Biochemist: The target is a Sel1 domain protein repeat-containing protein from Sediminispirochaeta: MLPREGFLKIGKTGNRPLSSSDRAALIRKGNEQYNSGNVELAKRIFITTGYSDGLIRVGDRCIENGDPLEALRLYWLASAPGKVDALLEQTASVIRRWLSEGE

The starting design is a 70-residue minibinder: MTLEELIKSNKELTAEHIKIAKEFFDMLDEMLKQPHLGGLRKKINELKEEIELLVKKYEKQQKKKKKKKQ

Folding the sequences together gives this model.
């Protein structure tokens, strides 16, 4: 089964799109939470808002923390094809090395 | 530090590496559902194939280890 819902919901639940002012307010809160060290809440806010710069920032942090799968997900959600491409190449080089070693 | 170095924290292929590789495989399947991947589609399919080979290599190694218990 595909994971479809990982959204952090602020306020009432539903299918309604965020207004531009609500989105901007959430992005400000997300940046505040990120800068305060609450990265998990910031990540959920950035996913909910589709804030590409925030998603990339958390994705870069995931790389530093050794979580490339979460980084790939965040870069994909950010519509950052350059980041996705680079991560896929790095992953492929590691997989190819493992395939050639330990034979 | 590179992704390569982060993944290599264990020097041999472990069950955790295979779990992560299988999770990558599933994520790559999700990405393939997008209609416009450009050059990424070929790269994604190649990586999926390489992950399948890696899983088979690991399974082969585990069978050799388990034969000692017989």

How does it sit?

Structural biologist: Every structure and binding outcome here is a computed estimate, and none has been measured. Two binder helices and their adjoining loops cover a largely hydrophobic, helical surface. The binder's first helix lays Phe24, Met27 and Met31 across target Leu69, Leu72 and Trp76. Its second runs from target Val84 to Leu99, with salt bridges along the way, while its N-terminal loop reaches target Pro68, Val94 and Trp98.

Biochemist: What do histidine 17 to glutamine and glutamate 23 to glutamine do to binding?

Structural biologist: They are predicted to improve it, and this design becomes the parent sequence. Both first-helix positions keep their partners, 17 against target Trp98 and 23 against target Leu69. Removing a charge beside leucine may help, but neither change is tested alone.

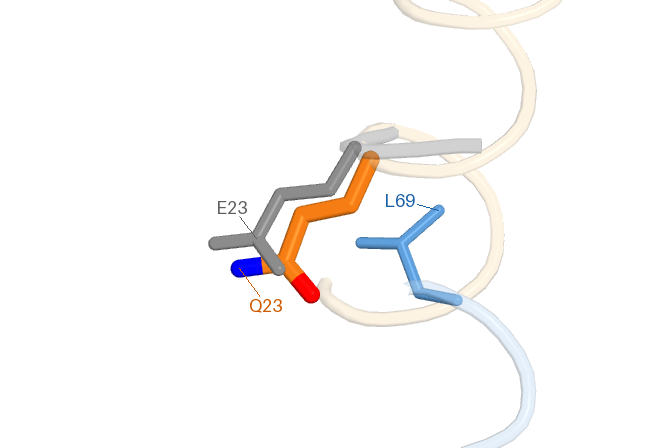
Glutamate 23 to glutamine beside target Leu69, with the old side chain gray, the new one orange and target residues blue. Throughout, dashed lines are the polar contacts of just the one model drawn; some don't hold up in repeat predictions, and the text doesn't count them.

Biochemist: Would ordering methionine 31 to leucine with lysine 43 to glutamate give me a better binder?

Structural biologist: No, a far worse one is predicted, with no reliable placement on the target. In the parent sequence, Met31 touches target Leu72 and Trp76, while Lys43 pairs with target Asp85 and Glu89. Glutamate would probably repel those acids, though losing the flexible methionine may also matter.

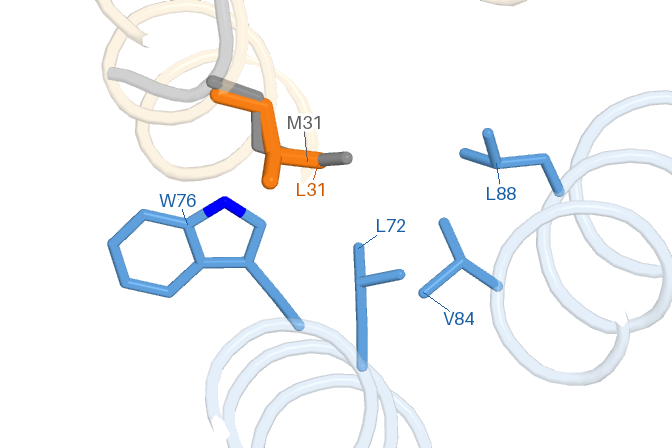
Methionine 31 to leucine, with target Leu72, Trp76, Val84 and Leu88.

Biochemist: Would the binder lose grip with lysine 43 to phenylalanine?

Structural biologist: Yes, its modelled grip loosens. From the second helix, the ring meets target Leu88, Glu89 and Ala92, but the salt bridges disappear. Hydrophobic packing seems a poor substitute for a positive charge at this acidic patch.

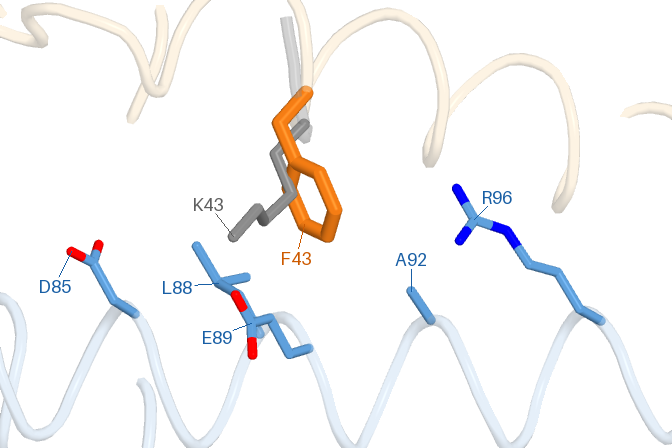
Lysine 43 to phenylalanine, with target Asp85, Leu88, Glu89 and Ala92.

Biochemist: Is it a worse binder than the parent sequence after glutamate 4 to phenylalanine?

Structural biologist: No, it is predicted to bind better, and the change is kept. The glutamate, in the N-terminal loop, has no lasting partner in the parent sequence. Phenylalanine settles against target Pro68, Leu87, Thr91 and Val94, plausibly burying a surface too nonpolar to suit a carboxylate.

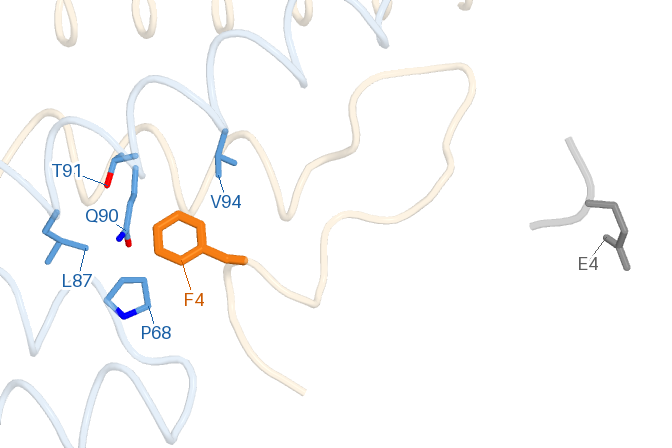
Glutamate 4 to phenylalanine near target Pro68, Leu87, Thr91 and Val94, with the old binder overlaid on the new pose.

Biochemist: Does leucine 47 to phenylalanine weaken or strengthen the association?

Structural biologist: It weakens the predicted association. This second-helix position keeps target Thr91, Ala92 and Ile95 and adds Leu88, but binder Phe4 and Leu13 lose contacts. Extra bulk here may disturb the fit elsewhere.

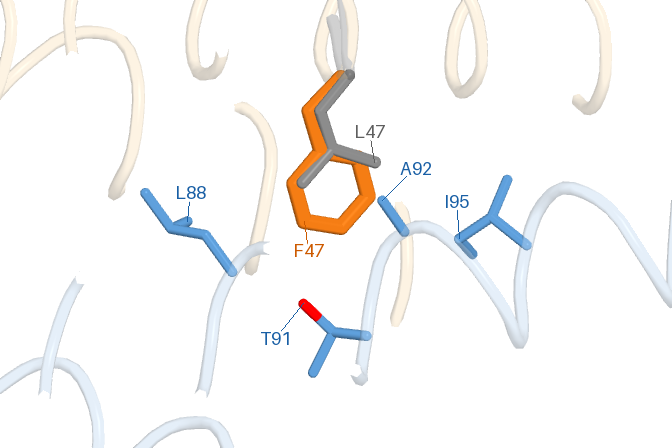
Leucine 47 to phenylalanine, with target Leu88, Thr91, Ala92 and Ile95.

Biochemist: Briefly, how do leucine 3 to isoleucine and glutamine 17 to serine affect binding?

Structural biologist: They are expected to impair it. Loop residue 3 moves from target Pro68 to Trp98, which the shorter serine still touches, and binder Phe4 loses target Thr91. The loop may sit less well, but either change could be responsible.

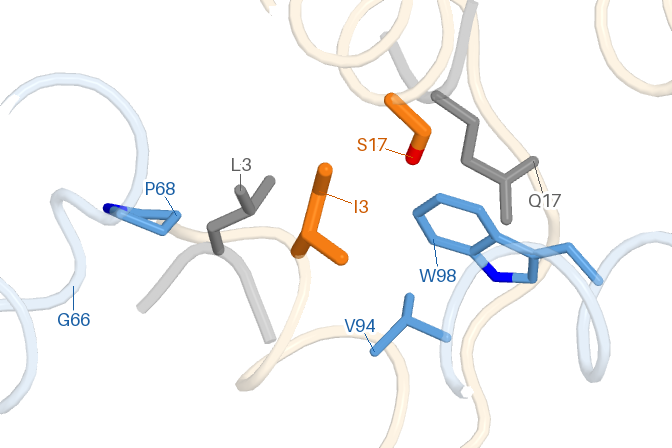
Leucine 3 to isoleucine and glutamine 17 to serine, with target Pro68, Val94 and Trp98.

Biochemist: Would I get a better binder by ordering glutamine 34 to phenylalanine with lysine 43 to arginine?

Structural biologist: No, the prediction is an equivalent binder, so the parent sequence stays. Arginine preserves the salt bridges to target Asp85 and Glu89, consistent with positive charge being what matters there. Residue 34, in the loop between the helices, trades target Trp76 for target Leu8.

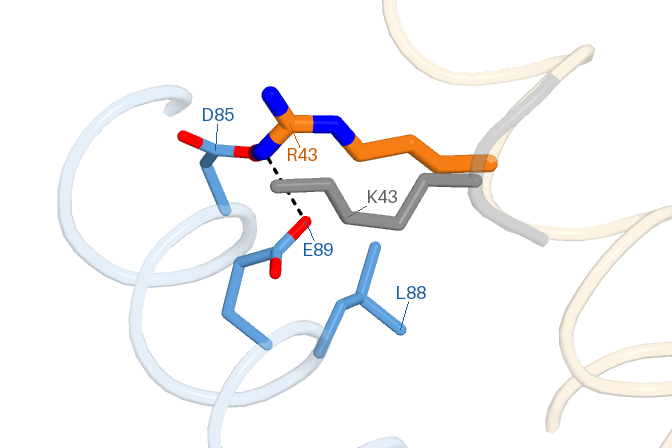
Lysine 43 to arginine, with target Asp85, Leu88 and Glu89.

Biochemist: If the glutamine 17 to valine variant were made, would it lose grip?

Structural biologist: Yes, its grip is predicted to loosen. Valine keeps target Trp98 and adds Leu99, but the binder shifts, its Phe24 leaving target Pro68 and its Leu47 leaving target Thr91. A beta-branched residue may sit awkwardly in this helix.

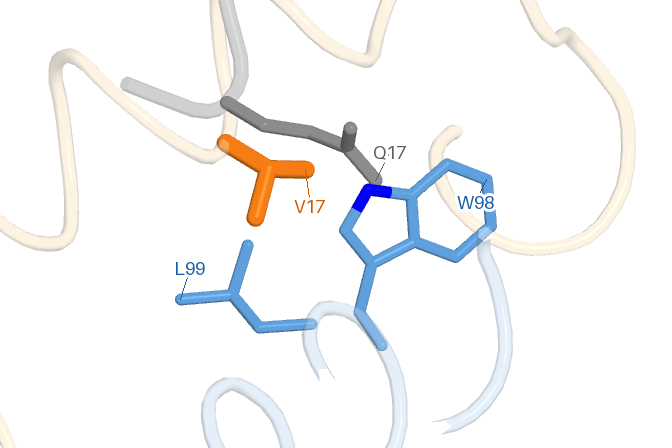
Glutamine 17 to valine, with target Trp98 and Leu99.

Biochemist: Does glutamine 23 to histidine make it worse than the parent sequence?

Structural biologist: No, computed binding is about the same, and glutamine stays. Histidine rests against target Leu69 just as glutamine does, so either modestly sized polar residue seems acceptable.

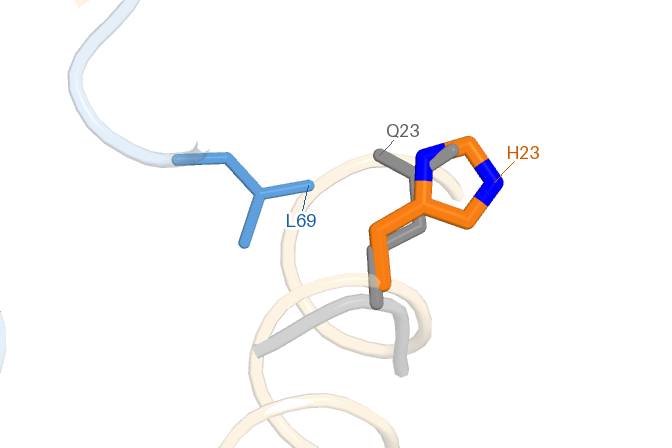
Glutamine 23 to histidine, with target Leu69.

Biochemist: Is the association weaker or stronger with glutamate 50 to leucine?

Structural biologist: Neither, by prediction, so the change is not kept. This second-helix position gives up its salt bridge to target Arg96, yet leucine still lies against that arginine and also reaches target Ala92. The added packing may offset the lost charge pair.

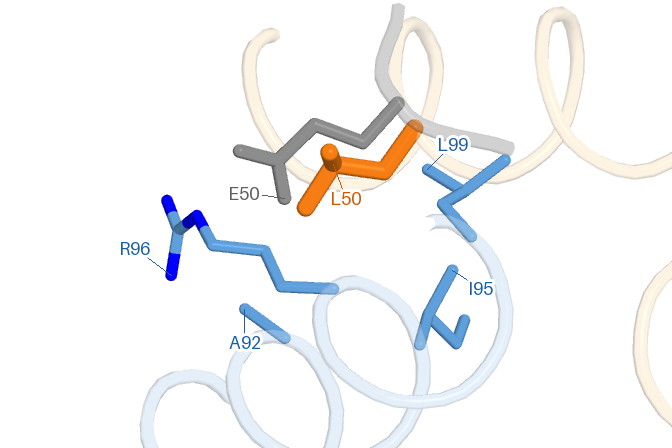
Glutamate 50 to leucine, with target Ala92, Ile95, Arg96 and Leu99.

Biochemist: What happens to binding with glutamine 23 to phenylalanine and leucine 53 to isoleucine?

Structural biologist: It is severely impaired in the prediction. Residue 23 still touches target Leu69, and residue 53, in the second helix, goes from grazing target Leu99 to resting on it. Binder Lys57 loses its salt bridge to target Glu103, but that also happens in the harmless histidine design. The contacts don't explain this drop.

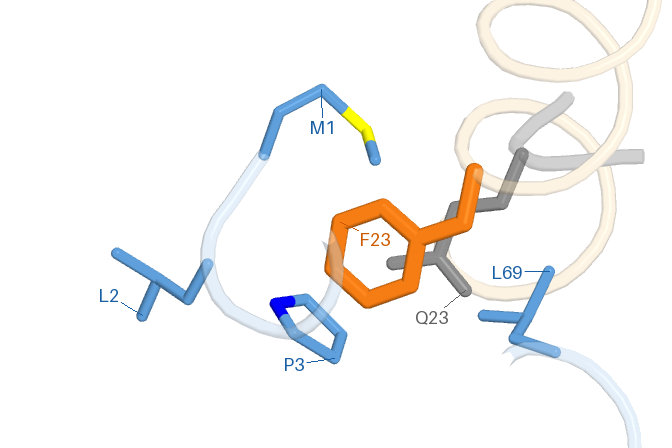
Glutamine 23 to phenylalanine, with target Met1, Leu2, Pro3 and Leu69.

Biochemist: Would ordering threonine 2 to asparagine with isoleucine 7 to glutamate improve on what I have?

Structural biologist: No, expect a worse binder. In the parent sequence's loop, Thr2 brushes target Gly66 and Ile7 covers target Val94 and Trp98. Neither replacement holds a contact, and the binder shifts. Lost hydrophobic packing could contribute, but the two effects can't be separated.

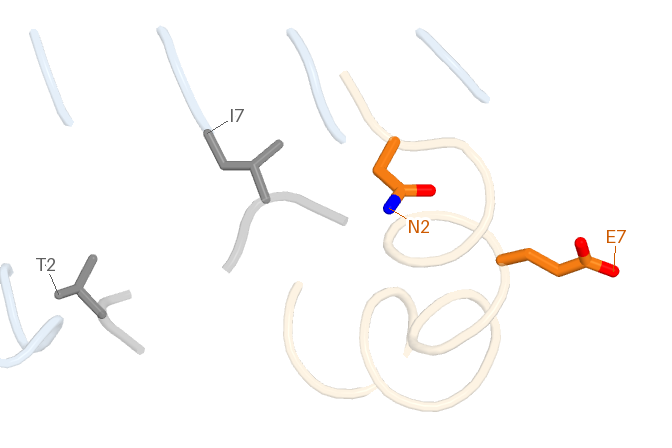
Threonine 2 to asparagine and isoleucine 7 to glutamate, with the old binder overlaid on the new pose and no target residue near enough to draw.

Biochemist: Would glutamine 17 to leucine with glutamine 23 to tryptophan loosen its grip?

Structural biologist: Yes, the modelled grip loosens greatly. Leucine stays on target Trp98, but tryptophan lets go of target Leu69. The binder moves, and its Met31 loses target Leu72. The large ring may not fit, though the leucine could share the blame.

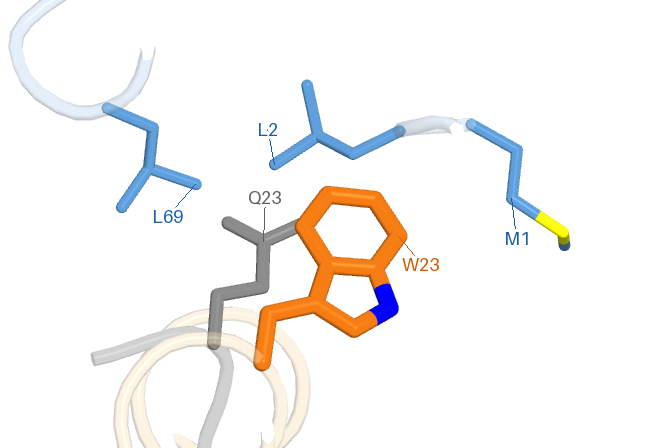
Glutamine 23 to tryptophan, with target Met1, Leu2 and Leu69.

Biochemist: Is it worse than the parent sequence after lysine 8 to isoleucine and methionine 31 to lysine?

Structural biologist: Yes, predicted binding is far worse, and no convincing bound arrangement emerges. Binder Lys8, in the loop, only skims target Glu101, whereas Met31 lies against target Leu72 and Trp76. Putting a charge on that hydrophobic patch is the likelier cause, though it isn't isolated.

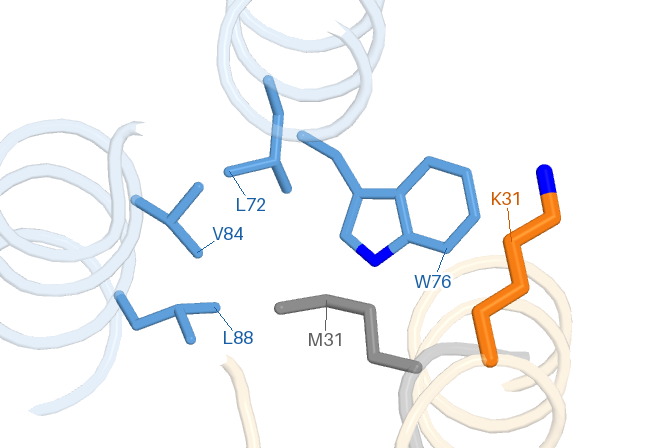
Methionine 31 to lysine, with target Leu72, Trp76, Val84 and Leu88.

Biochemist: Do phenylalanine 4 to valine and leucine 54 to phenylalanine weaken or strengthen the association?

Structural biologist: They sharply weaken the computed association. Valine keeps only target Val94 from the patch the ring covers. In the second helix, residue 54 keeps target Trp98 but trades Leu99 for Ile95. Too little bulk at one site, too much at the other, or both could explain it.

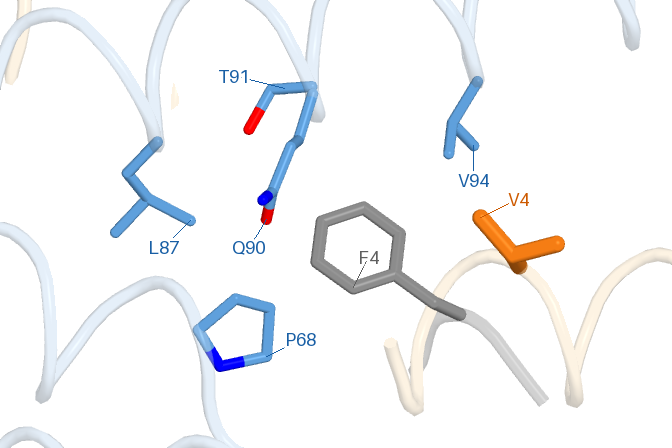
Phenylalanine 4 to valine, with target Pro68, Leu87, Thr91 and Val94.

Biochemist: Briefly, isoleucine 51 to alanine and binding?

Structural biologist: Predicted binding is greatly impaired. Ile51 reaches from the second helix to target Ile95, and alanine falls short. The binder shifts, its Phe4 losing target Pro68 and its Gln23 losing target Leu69. This suggests that the isoleucine helps seat the whole binder.

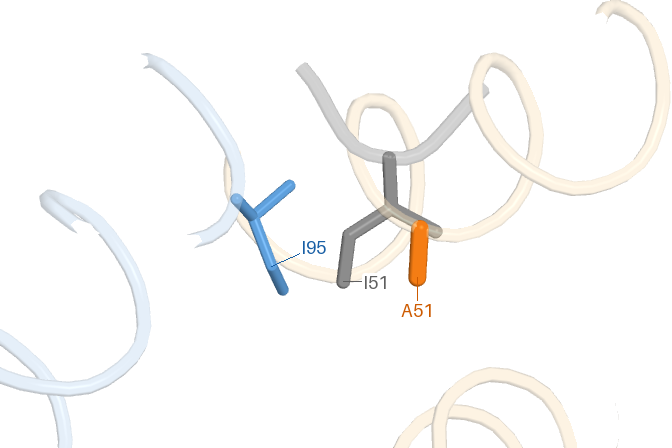
Isoleucine 51 to alanine, with target Ile95.

Biochemist: Would ordering isoleucine 7 to glutamate with phenylalanine 24 to tyrosine give me a better binder?

Structural biologist: Yes, a better binder is predicted, and both changes are kept. Residue 7 gives up target Val94 and only grazes Trp98. Tyrosine, in the first helix, keeps target Leu69, Leu72 and Thr91 but loses Pro68. Meanwhile binder His36 gains packing against target Trp76 and Ser79, and a hydrogen bond to that tryptophan's backbone, which may outweigh the losses. Glu7 also appears in a worse design, so it is tempting to credit the tyrosine, but neither is tested alone.

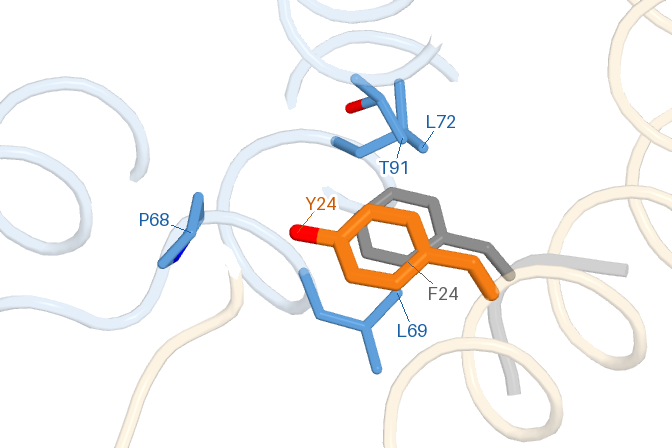
Phenylalanine 24 to tyrosine, with target Pro68, Leu69, Leu72 and Thr91.

Biochemist: Which design is best overall?

Structural biologist: That one, carrying Phe4, Glu7, Gln17, Gln23 and Tyr24. Its interface is confidently modelled, and it is predicted to bind far better than the start: MTLFELEKSNKELTAEQIKIAKQYFDMLDEMLKQPHLGGLRKKINELKEEIELLVKKYEKQQKKKKKKKQ

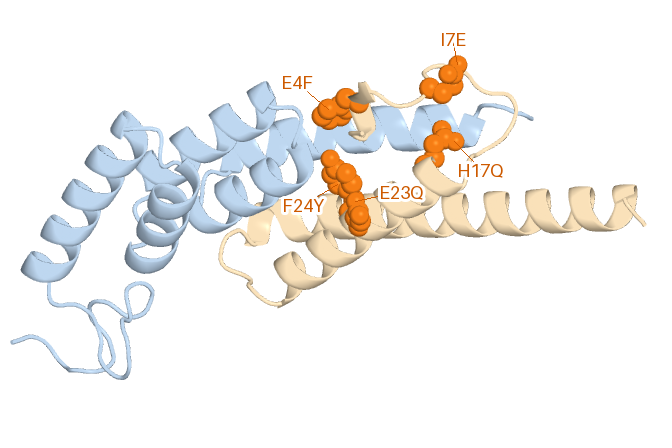
The whole final complex, with the target pale blue, the binder pale orange and side chains that differ from the start as orange spheres.

Biochemist: So what does this target want from a binder?

Structural biologist: The predictions favor well-fitted hydrophobic coverage. That means an aromatic ring at binder position 4 against target Pro68, Leu87 and Val94, and leucine at 47 and isoleucine at 51 around target Ile95. The best design also spreads Tyr24, Met27, Met31 and His36 over target Leu69, Leu72 and Trp76, and sets Leu54 against target Trp98 and Leu99. Beside that surface, the predictions favor a positive charge at binder position 43 for target Asp85 and Glu89, glutamine at 17, and glutamine or histidine at 23. Position 50 accepts glutamate or leucine.

They argue against phenylalanine at 43 or 47, valine at 17 and alanine at 51. Less certainly, since these changes come in pairs, they also argue against an acid at 43, large hydrophobic rings at 23 or 54, shrinking Phe4 and replacing Met31.